# Minibinder design against a 4-vinyl reductase 4VR domain-containing protein

The target is a 4-vinyl reductase 4VR domain-containing protein.

Target sequence, which may cover just one domain: MARKYGFSWDLLGDINAGRPNLGPMVSTEVYRLMQYCFRDVLEVNFGTEKCDQLFFEAGLLAGRQFYQNVIKEAANFNDFIKRLQEILVEKKIGILRVESADPDKGKFILSVFEDLDCSGLPELDFVLCVYDEGFIAGLFEGFSGKRFNVREIDCWCTGDRTCRFSVEMIP

Starting binder sequence: NEELMQEIRDLIEELENAPDPDNEGRRMSKEEDIEYLELLLEIVEQHPEKADLVANQAAFMKKIVKMYQ

Co-folded model of the target and the binder:
């Protein structure tokens, strides 16, 4: 079957040409409104497990694309993280910190303060950061060529004031 | 690594002397930043081979601290 909406970076368009007066930024609530309402509709139509799977896959695609088109040219892990940290702040996505790094075992702990997707949310019984898990997995895959399991281990929704992720290379 | 560790200690002292931000319960309090900088000191003390990583993280935190002011 032919796909109508295959993603490529060029599909983001020429934002400066299209928004000469309003600029490239959008409010956090508009971003979250789109994501959260879409998640609701996906869950209603396909169930929670499939909804989460699709959100992770969307994050994975975005993370790969973001590395290829925005981060790119990282010489090593430290350079990758430095570029990532700077760009996340510049794009107002979050403040990433490295809490643990074991490159030999492919194991990392990252926290993202002021996370665009989840910071400031009330305590909930569920995880909202599945897209972020995918996004981080896609970034690490783009840099290293290896696959990673990424799982959020602390969240605003679970009572923490940061989003913390376990990142583990898949052998 | 003594120079790097002293830079981190200087940043901790700067934060301890800074006014508390009016952010009522946010995780970006100066206490959270100080705790992270103290973690960086511990990492470089115990794992000198990670000095480049710690240096980059300390430099990033210095930028973040200035962004708040």
């Amino acid at each position: 079957m032919a796909r109508k909406y295959g993603f490529s970076w060029d599909l983001l368009g020429d934002i400066n040409a299209g928004r000469p007066n309003l600029g490239p930024m959008v409010s956090t609530e508009v971003y979250r409104l789109m994501q959260y309402c879409f998640r609701d509709v996906l869950e209603v139509n396909f169930g929670t497990e499939k909804c989460d799977q699709l959100f992770f896959e969307a994050g994975l695609l975005a993370g790969r694309q973001f590395y290829q088109n925005v981060i790119k040219e990282a010489a090593n892990f430290n350079d990758f993280i430095k570029r990532l940290q700077e760009i996340l702040v510049e794009k107002k996505i979050g403040i990433l910190r490295v809490e643990s790094a074991d490159p030999d075992k492919g194991k990392f702990i990252l926290s993202v303060f002021e996370d665009l997707d989840c910071s400031g949310l009330p305590e909930l019984d569920f995880v909202l950061c599945v897209y972020d898990e995918g996004f981080i997995a896609g970034l690490f895959e783009g840099f290293s060529g290896k696959r990673f399991n990424v799982r959020e281990i602390d969240c605003w929704c679970t009572g923490d004031r940061t989003c913390r992720f376990s990142v583990e290379m898949i052998p | 690594n003594e120079e790097l560790m002293q830079e981190i200690r200087d940043l901790i002292e700067e934060l301890e002397n800074a006014p508390d931000p009016d952010n009522e319960g946010r995780r970006m309090s100066k206490e959270e930043d100080i705790e992270y900088l103290e973690l960086l000191l511990e990492i470089v003390e115990q794992h000198p081979e990670k000095a480049d990583l710690v240096a980059n993280q300390a430099a990033f935190m210095k930028k973040i601290v200035k962004m708040y002011q």

All structures and all shifts in binding described here are computed predictions, not measurements.

## Helix 2 and the target surface around R97 and R161

The first mutant, Y36→Q, is expected to be a weaker binder than the starting design. Y36, in helix 2 of the binder, rests against target R97 and hydrogen bonds to the backbone of target V98. With glutamine there, the binder cannot be placed reliably on the target, so its new contacts are unknown. Glutamine can form hydrogen bonds too, but probably lacks the reach and flat packing surface that tyrosine supplies. The starting design remains the running best.

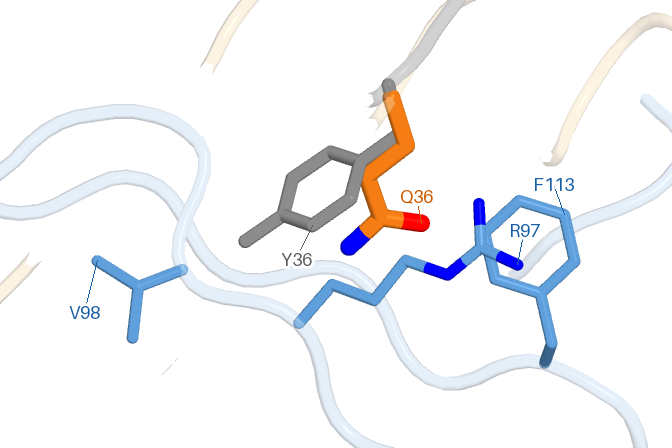
Y36→Q laid onto the earlier design's pose, with the old side chain in gray, the new one in orange, and target R97, V98 and F113 in blue. Only one of the repeated predictions is pictured each time, with dashes for its possible hydrogen bonds; the text counts only contacts that most of the models share.

With M28→A, also in helix 2, predicted affinity increases. The methionine has no lasting contact with the target, whereas the alanine sits against target R161. Removing the methionine may let this part of the helix settle more comfortably beside the arginine. The mutant becomes the running best, and A28 is carried forward.

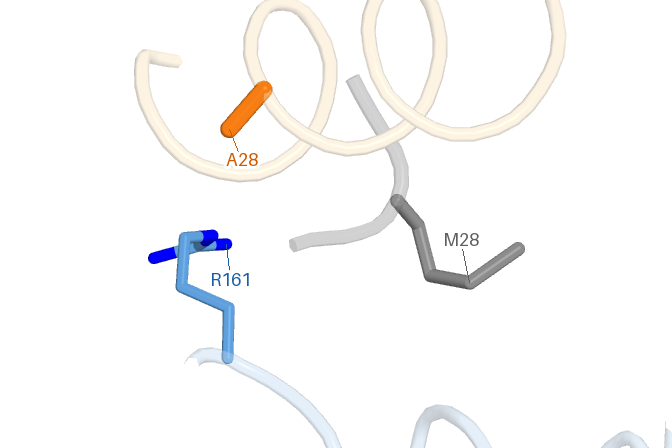
M28→A beside target R161, with the old binder laid onto the new pose.

The combination Q6→R + R26→K + L39→M + V54→I is predicted to be neutral. Binder positions 6, 26 and 54, in helices 1, 2 and 3 respectively, make no consistent target contact before or after. At position 39 in helix 2, methionine lies against target E99 as leucine does, suggesting that either hydrophobic side chain can serve. Elsewhere, binder E32 gains packing with target R161, while binder L53 loses it with target N78. None of these changes is kept.

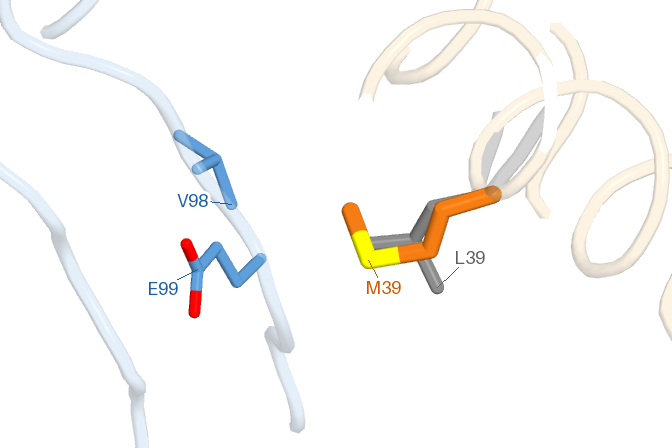
L39→M with target V98 and E99.

S29→A + E31→K + E32→D + E42→S, all in helix 2, is predicted to be beneficial. Like the glutamate it replaces, D32 packs against target F113, but it also forms a salt bridge with target R161. A29 grazes that arginine, where serine has no stable contact, and positions 31 and 42 do not engage the target in either form. The shorter acid may hold its charge in a better place for the arginine, although this mutant cannot separate the effects of the four changes. All four enter the running best.

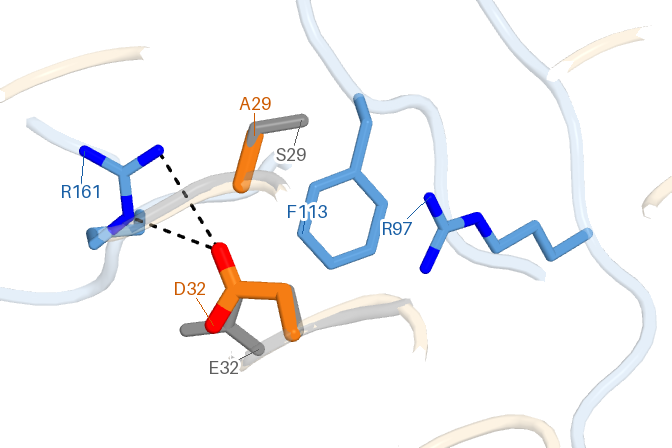
E32→D and S29→A with target R97, F113 and R161.

## Helix 3, the loop before it, and positions 26 and 36

L53→F, in helix 3, leaves predicted affinity about where it was. In the running best, the leucine only brushes target F77, N78, V98 and A101. The larger phenylalanine packs against target F77, N78 and V98, but binder Q57 loses its own packing with V98. The site appears to have room for an aromatic ring, with the gain and the loss perhaps cancelling. Leucine stays.

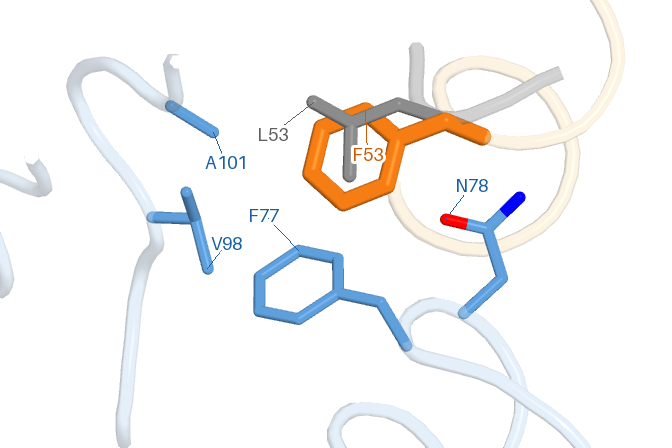
L53→F among target F77, N78, V98 and A101.

The R26→I mutant is expected to be a stronger binder. Neither arginine nor isoleucine at this helix 2 position makes a persistent contact with the target, and the only difference noted elsewhere is that binder M67 stops packing against target V89. The contacts do not explain the gain. I26 is carried forward in the new running best.

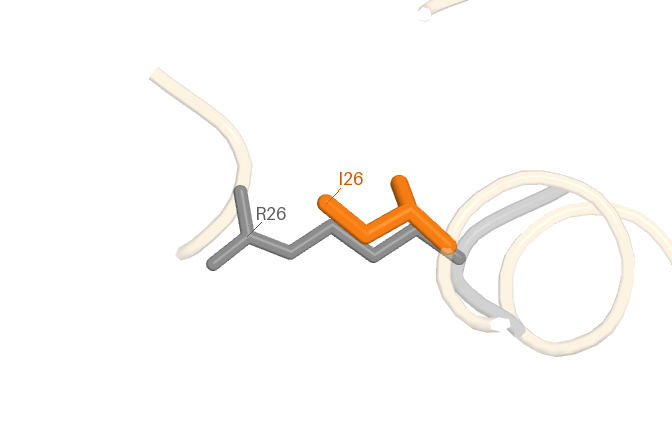
R26→I, with no target residue near enough to be drawn.

Predicted affinity decreases sharply with L53→Q. In the current running best, this helix 3 leucine lies against target V98. Glutamine gives up that packing for glancing contacts with target N78, A101 and P103, and binder K50 loses its hydrogen bond to the backbone of target A101. Since phenylalanine is tolerated here, the likely problem is a polar amide at a site that prefers a hydrophobic group. The change is dropped.

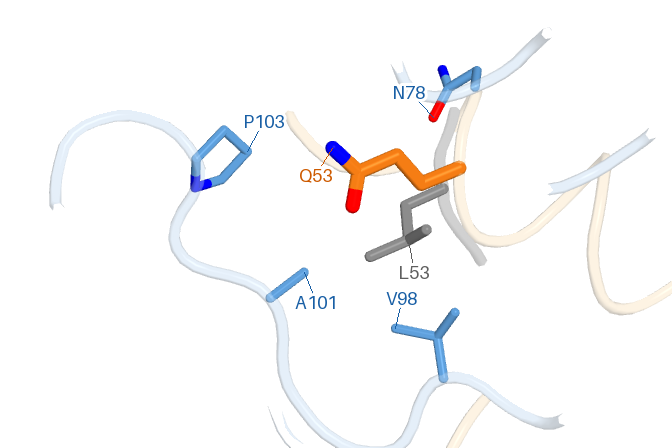
L53→Q with target N78, V98, A101 and P103.

Q57→E, one turn further along helix 3, is predicted to be strongly deleterious. The glutamine hydrogen bonds to target Q85 and packs against target V98. Glutamate retains both interactions and even adds a modelled hydrogen bond to the V98 backbone, so the contacts alone do not account for the result. One plausible cost is that a charged carboxylate is much harder to take out of water than a neutral amide of nearly the same shape. The running best keeps Q57.

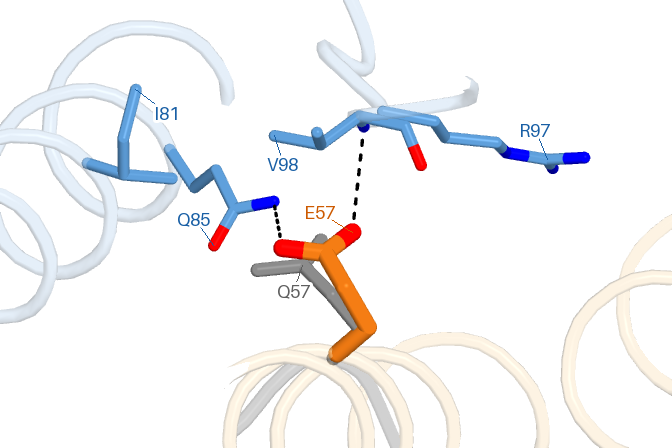
Q57→E with target I81, Q85, R97 and V98.

With K50→P, in the loop between helices 2 and 3, the design is expected to be a weaker binder. K50 hydrogen bonds to the backbone of target A101, while proline holds no regular contact with the target. Proline has no hydrogen bond donor in its side chain or backbone, and it also restricts the shapes a loop can take. Either property could contribute, and lysine is retained.

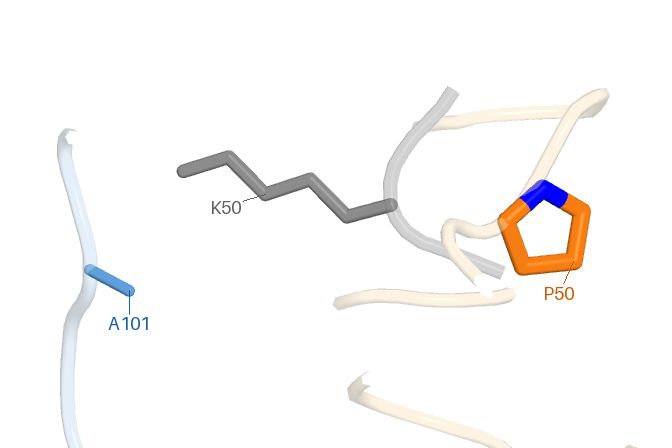
K50→P next to target A101.

For Y36→I + L53→F + N56→Y + K63→L, predicted affinity decreases greatly. In the running best, Y36 of helix 2 packs against target R97 and V98 and hydrogen bonds to the V98 backbone. On helix 3, L53 meets target V98, N56 lightly touches target N78, and K63 forms a salt bridge with target E86. The mutant has no dependable modelled position on the target, so there are no new contacts to compare.

Losing the tyrosine is a reasonable suspect, because Y36→Q is also predicted to be deleterious, whereas L53→F alone is predicted to be neutral. However, leucine at position 63 cannot form a salt bridge, and tyrosine adds bulk at position 56, so no single change can be blamed. The whole set is discarded.

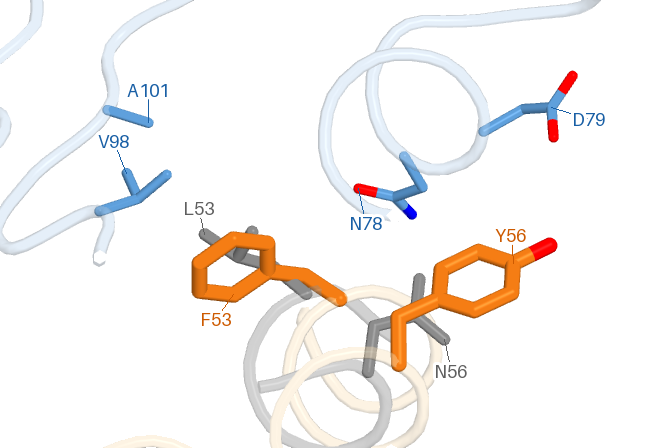
L53→F and N56→Y with target N78, D79, V98 and A101.

The helix 3 change Q57→L is predicted to be deleterious. Leucine preserves the packing against target V98 but cannot hydrogen bond to target Q85. Its neighbours shift as well: binder L53 trades target V98 for F77 and N78, and binder M61 no longer packs against target R97. Together with the larger predicted penalty for glutamate, this suggests that position 57 is best served by a side chain that is polar but uncharged. Q57 again stays.

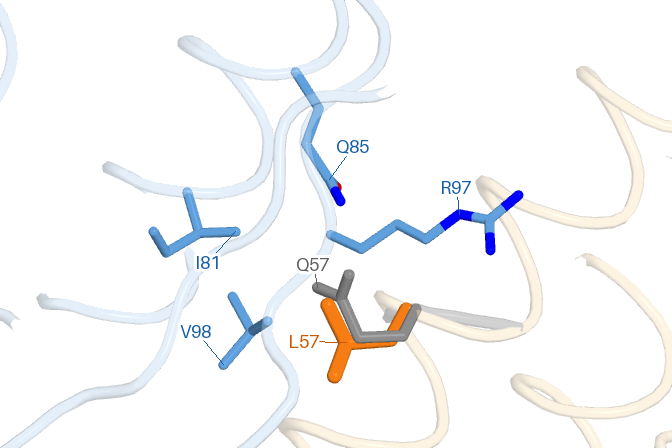
Q57→L with target I81, Q85, R97 and V98.

## Helix 2 near and away from target R161

A28→E is predicted to be neutral. Glutamate lies against target R161 just as alanine does, and no salt bridge appears despite their opposite charges. Placing an acid near an arginine therefore does not guarantee a predicted gain. The result also suggests that alanine's earlier advantage over methionine is not simply a matter of size, since a longer side chain is accommodated here. The running best keeps A28.

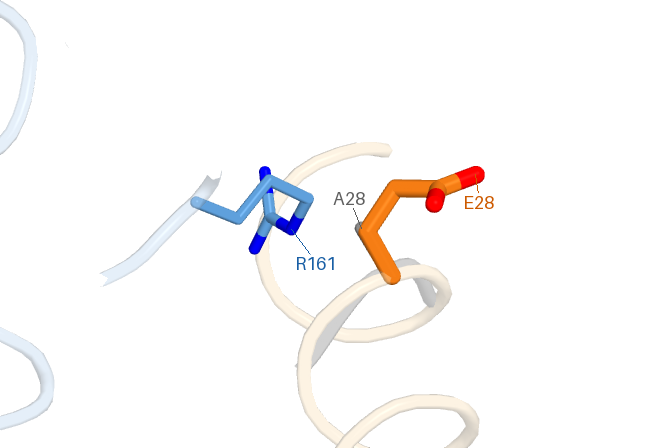
A28→E beside target R161.

The E45→K mutant is expected to bind about as well as the running best. Position 45 lies toward the far end of helix 2, where neither residue makes a sustained contact with the target. That is probably why even a reversal of charge matters so little. The change is not adopted.

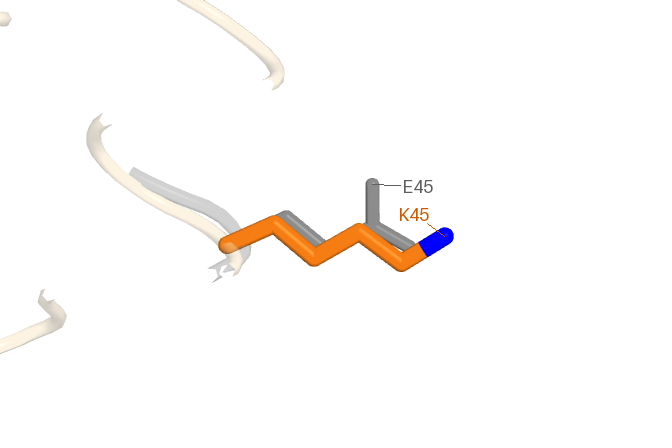
E45→K, with no target residue close enough to appear.

Predicted affinity decreases with D32→A. Alanine still touches target F113 from helix 2, but the aspartate's salt bridge to target R161 is gone. Because the packing survives, this single change points to the charge pair as a useful part of the interface. It supports a role for D32 in the earlier four-change gain, without showing that the other three contribute nothing. D32 is retained.

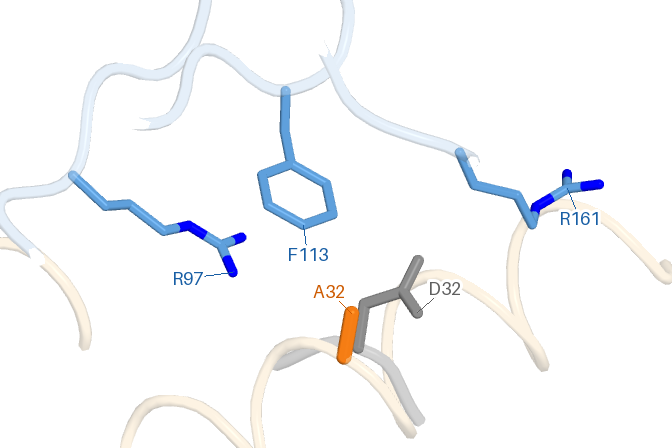
D32→A with target R97, F113 and R161.

## Helix 3 and the target patch around I95 and R97

D33→E + L53→I + F60→S + M61→Y is expected to be a much weaker binder. In helix 2, D33 forms a salt bridge with target R97, whereas the longer glutamate only skims target I95, R97 and F113. In helix 3, isoleucine at position 53 replaces leucine's packing against target V98 with faint contacts to target N78, V98, A101 and P103. F60 spans target Q85, V89 and I95, while serine offers only a hydrogen bond to Q85. Tyrosine at position 61 meets target R97, as methionine does.

There are gains elsewhere: binder N56 packs against target N78 and hydrogen bonds to its backbone, and binder Q57 bonds to the backbone of target V98. These apparently cannot make up for the lost salt bridge and hydrophobic packing, though each change's share is unknown. None is carried forward.

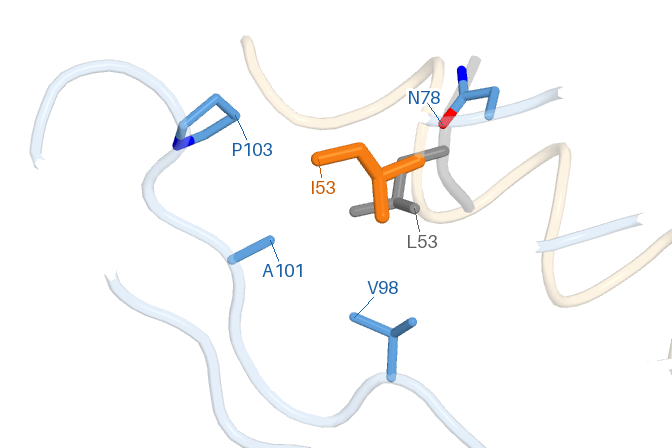
L53→I with target N78, V98, A101 and P103.

On its own, F60→L is predicted to be highly deleterious. The phenylalanine in helix 3 covers target Q85, V89 and I95, bridging a helix and a strand of the target. Leucine reaches only Q85, and a new hydrogen bond from binder Q57 to the backbone of target V98 does not compensate. Being hydrophobic seems insufficient here, and the breadth of the ring is probably what lets it reach the valine and isoleucine. F60 stays in the running best.

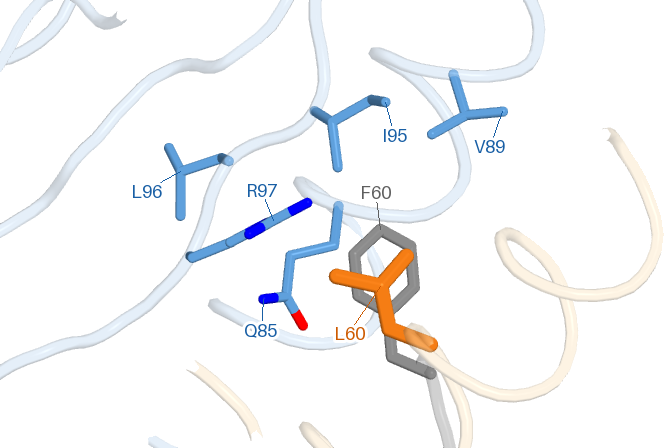
F60→L with target Q85, V89, I95, L96 and R97.

With M61→I, the adjacent position in helix 3, predicted affinity decreases steeply. Both side chains lie against target R97, so the differences show up elsewhere. Binder L53 moves from target V98 to N78, and binder K63 loses its salt bridge with target E86. Isoleucine branches close to the backbone and is less adaptable than methionine, so it may alter how the helix sits on the target. The change is not kept.

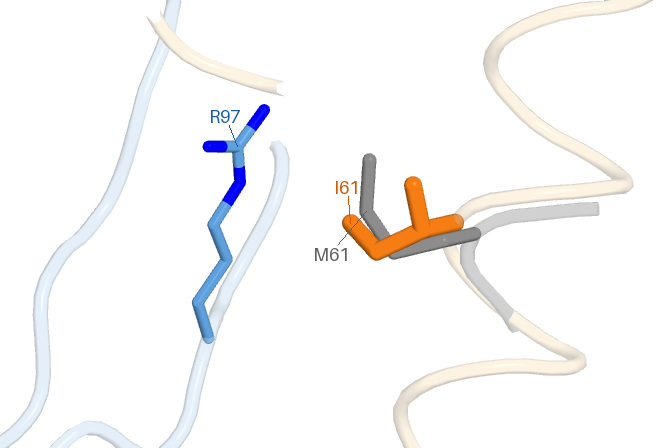
M61→I against target R97.

## The whole interface

The overall best design carries R26→I + M28→A + S29→A + E31→K + E32→D + E42→S, all in helix 2. It is expected to be a far stronger binder than the starting design, and its interface is modelled with confidence.

Final binder sequence: NEELMQEIRDLIEELENAPDPDNEGIRAAKKDDIEYLELLLSIVEQHPEKADLVANQAAFMKKIVKMYQ

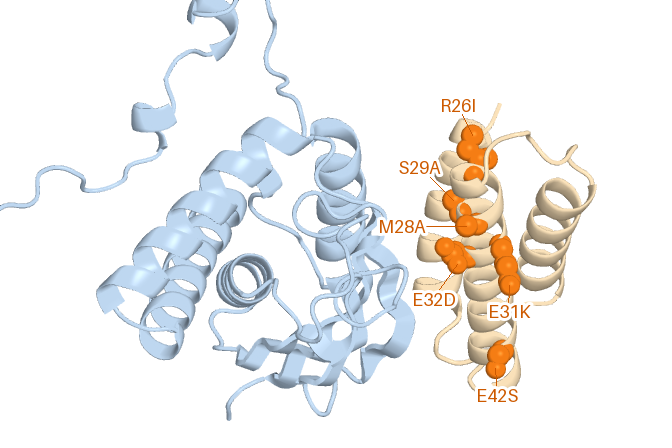
The whole final complex, with the target in pale blue, the binder in pale orange, and side chains that differ from the start as orange spheres.

## What this target wants from a binder

The predictions favor a binder that covers the target strand from I95 to A101 with aromatic and hydrophobic side chains while hydrogen bonding to its backbone. Tyrosine at binder position 36 does both, at target R97 and V98, and lysine at position 50 bonds to the backbone of target A101. On helix 3, the preferred residues are a hydrophobic leucine or phenylalanine at 53, a neutral glutamine at 57 facing target Q85, a broad phenylalanine at 60 over target V89 and I95, and a flexible methionine at 61. Binder L39 and I64 add packing against target E99 and I95 respectively, although neither is tested alone.

Around this core, the favored design pairs binder D32 with target R161, binder D33 with target R97, and binder K63 with target E86. Of these salt bridges, only the first is supported by a single change at its own position. The predictions also prefer alanine to methionine at binder position 28, where glutamate does about as well as alanine, and isoleucine to arginine at 26, for reasons the contacts leave open. Position 45 accepts either charge.

The changes to avoid, according to the predictions, are removing the ring at binder position 36 or 60, removing the acid at 32, and introducing proline at 50, a polar amide at 53, an acid or a purely hydrophobic side chain at 57, or isoleucine at 61. An extra modelled hydrogen bond does not rescue the mutants that lose the ring at 60 or place a charge at 57.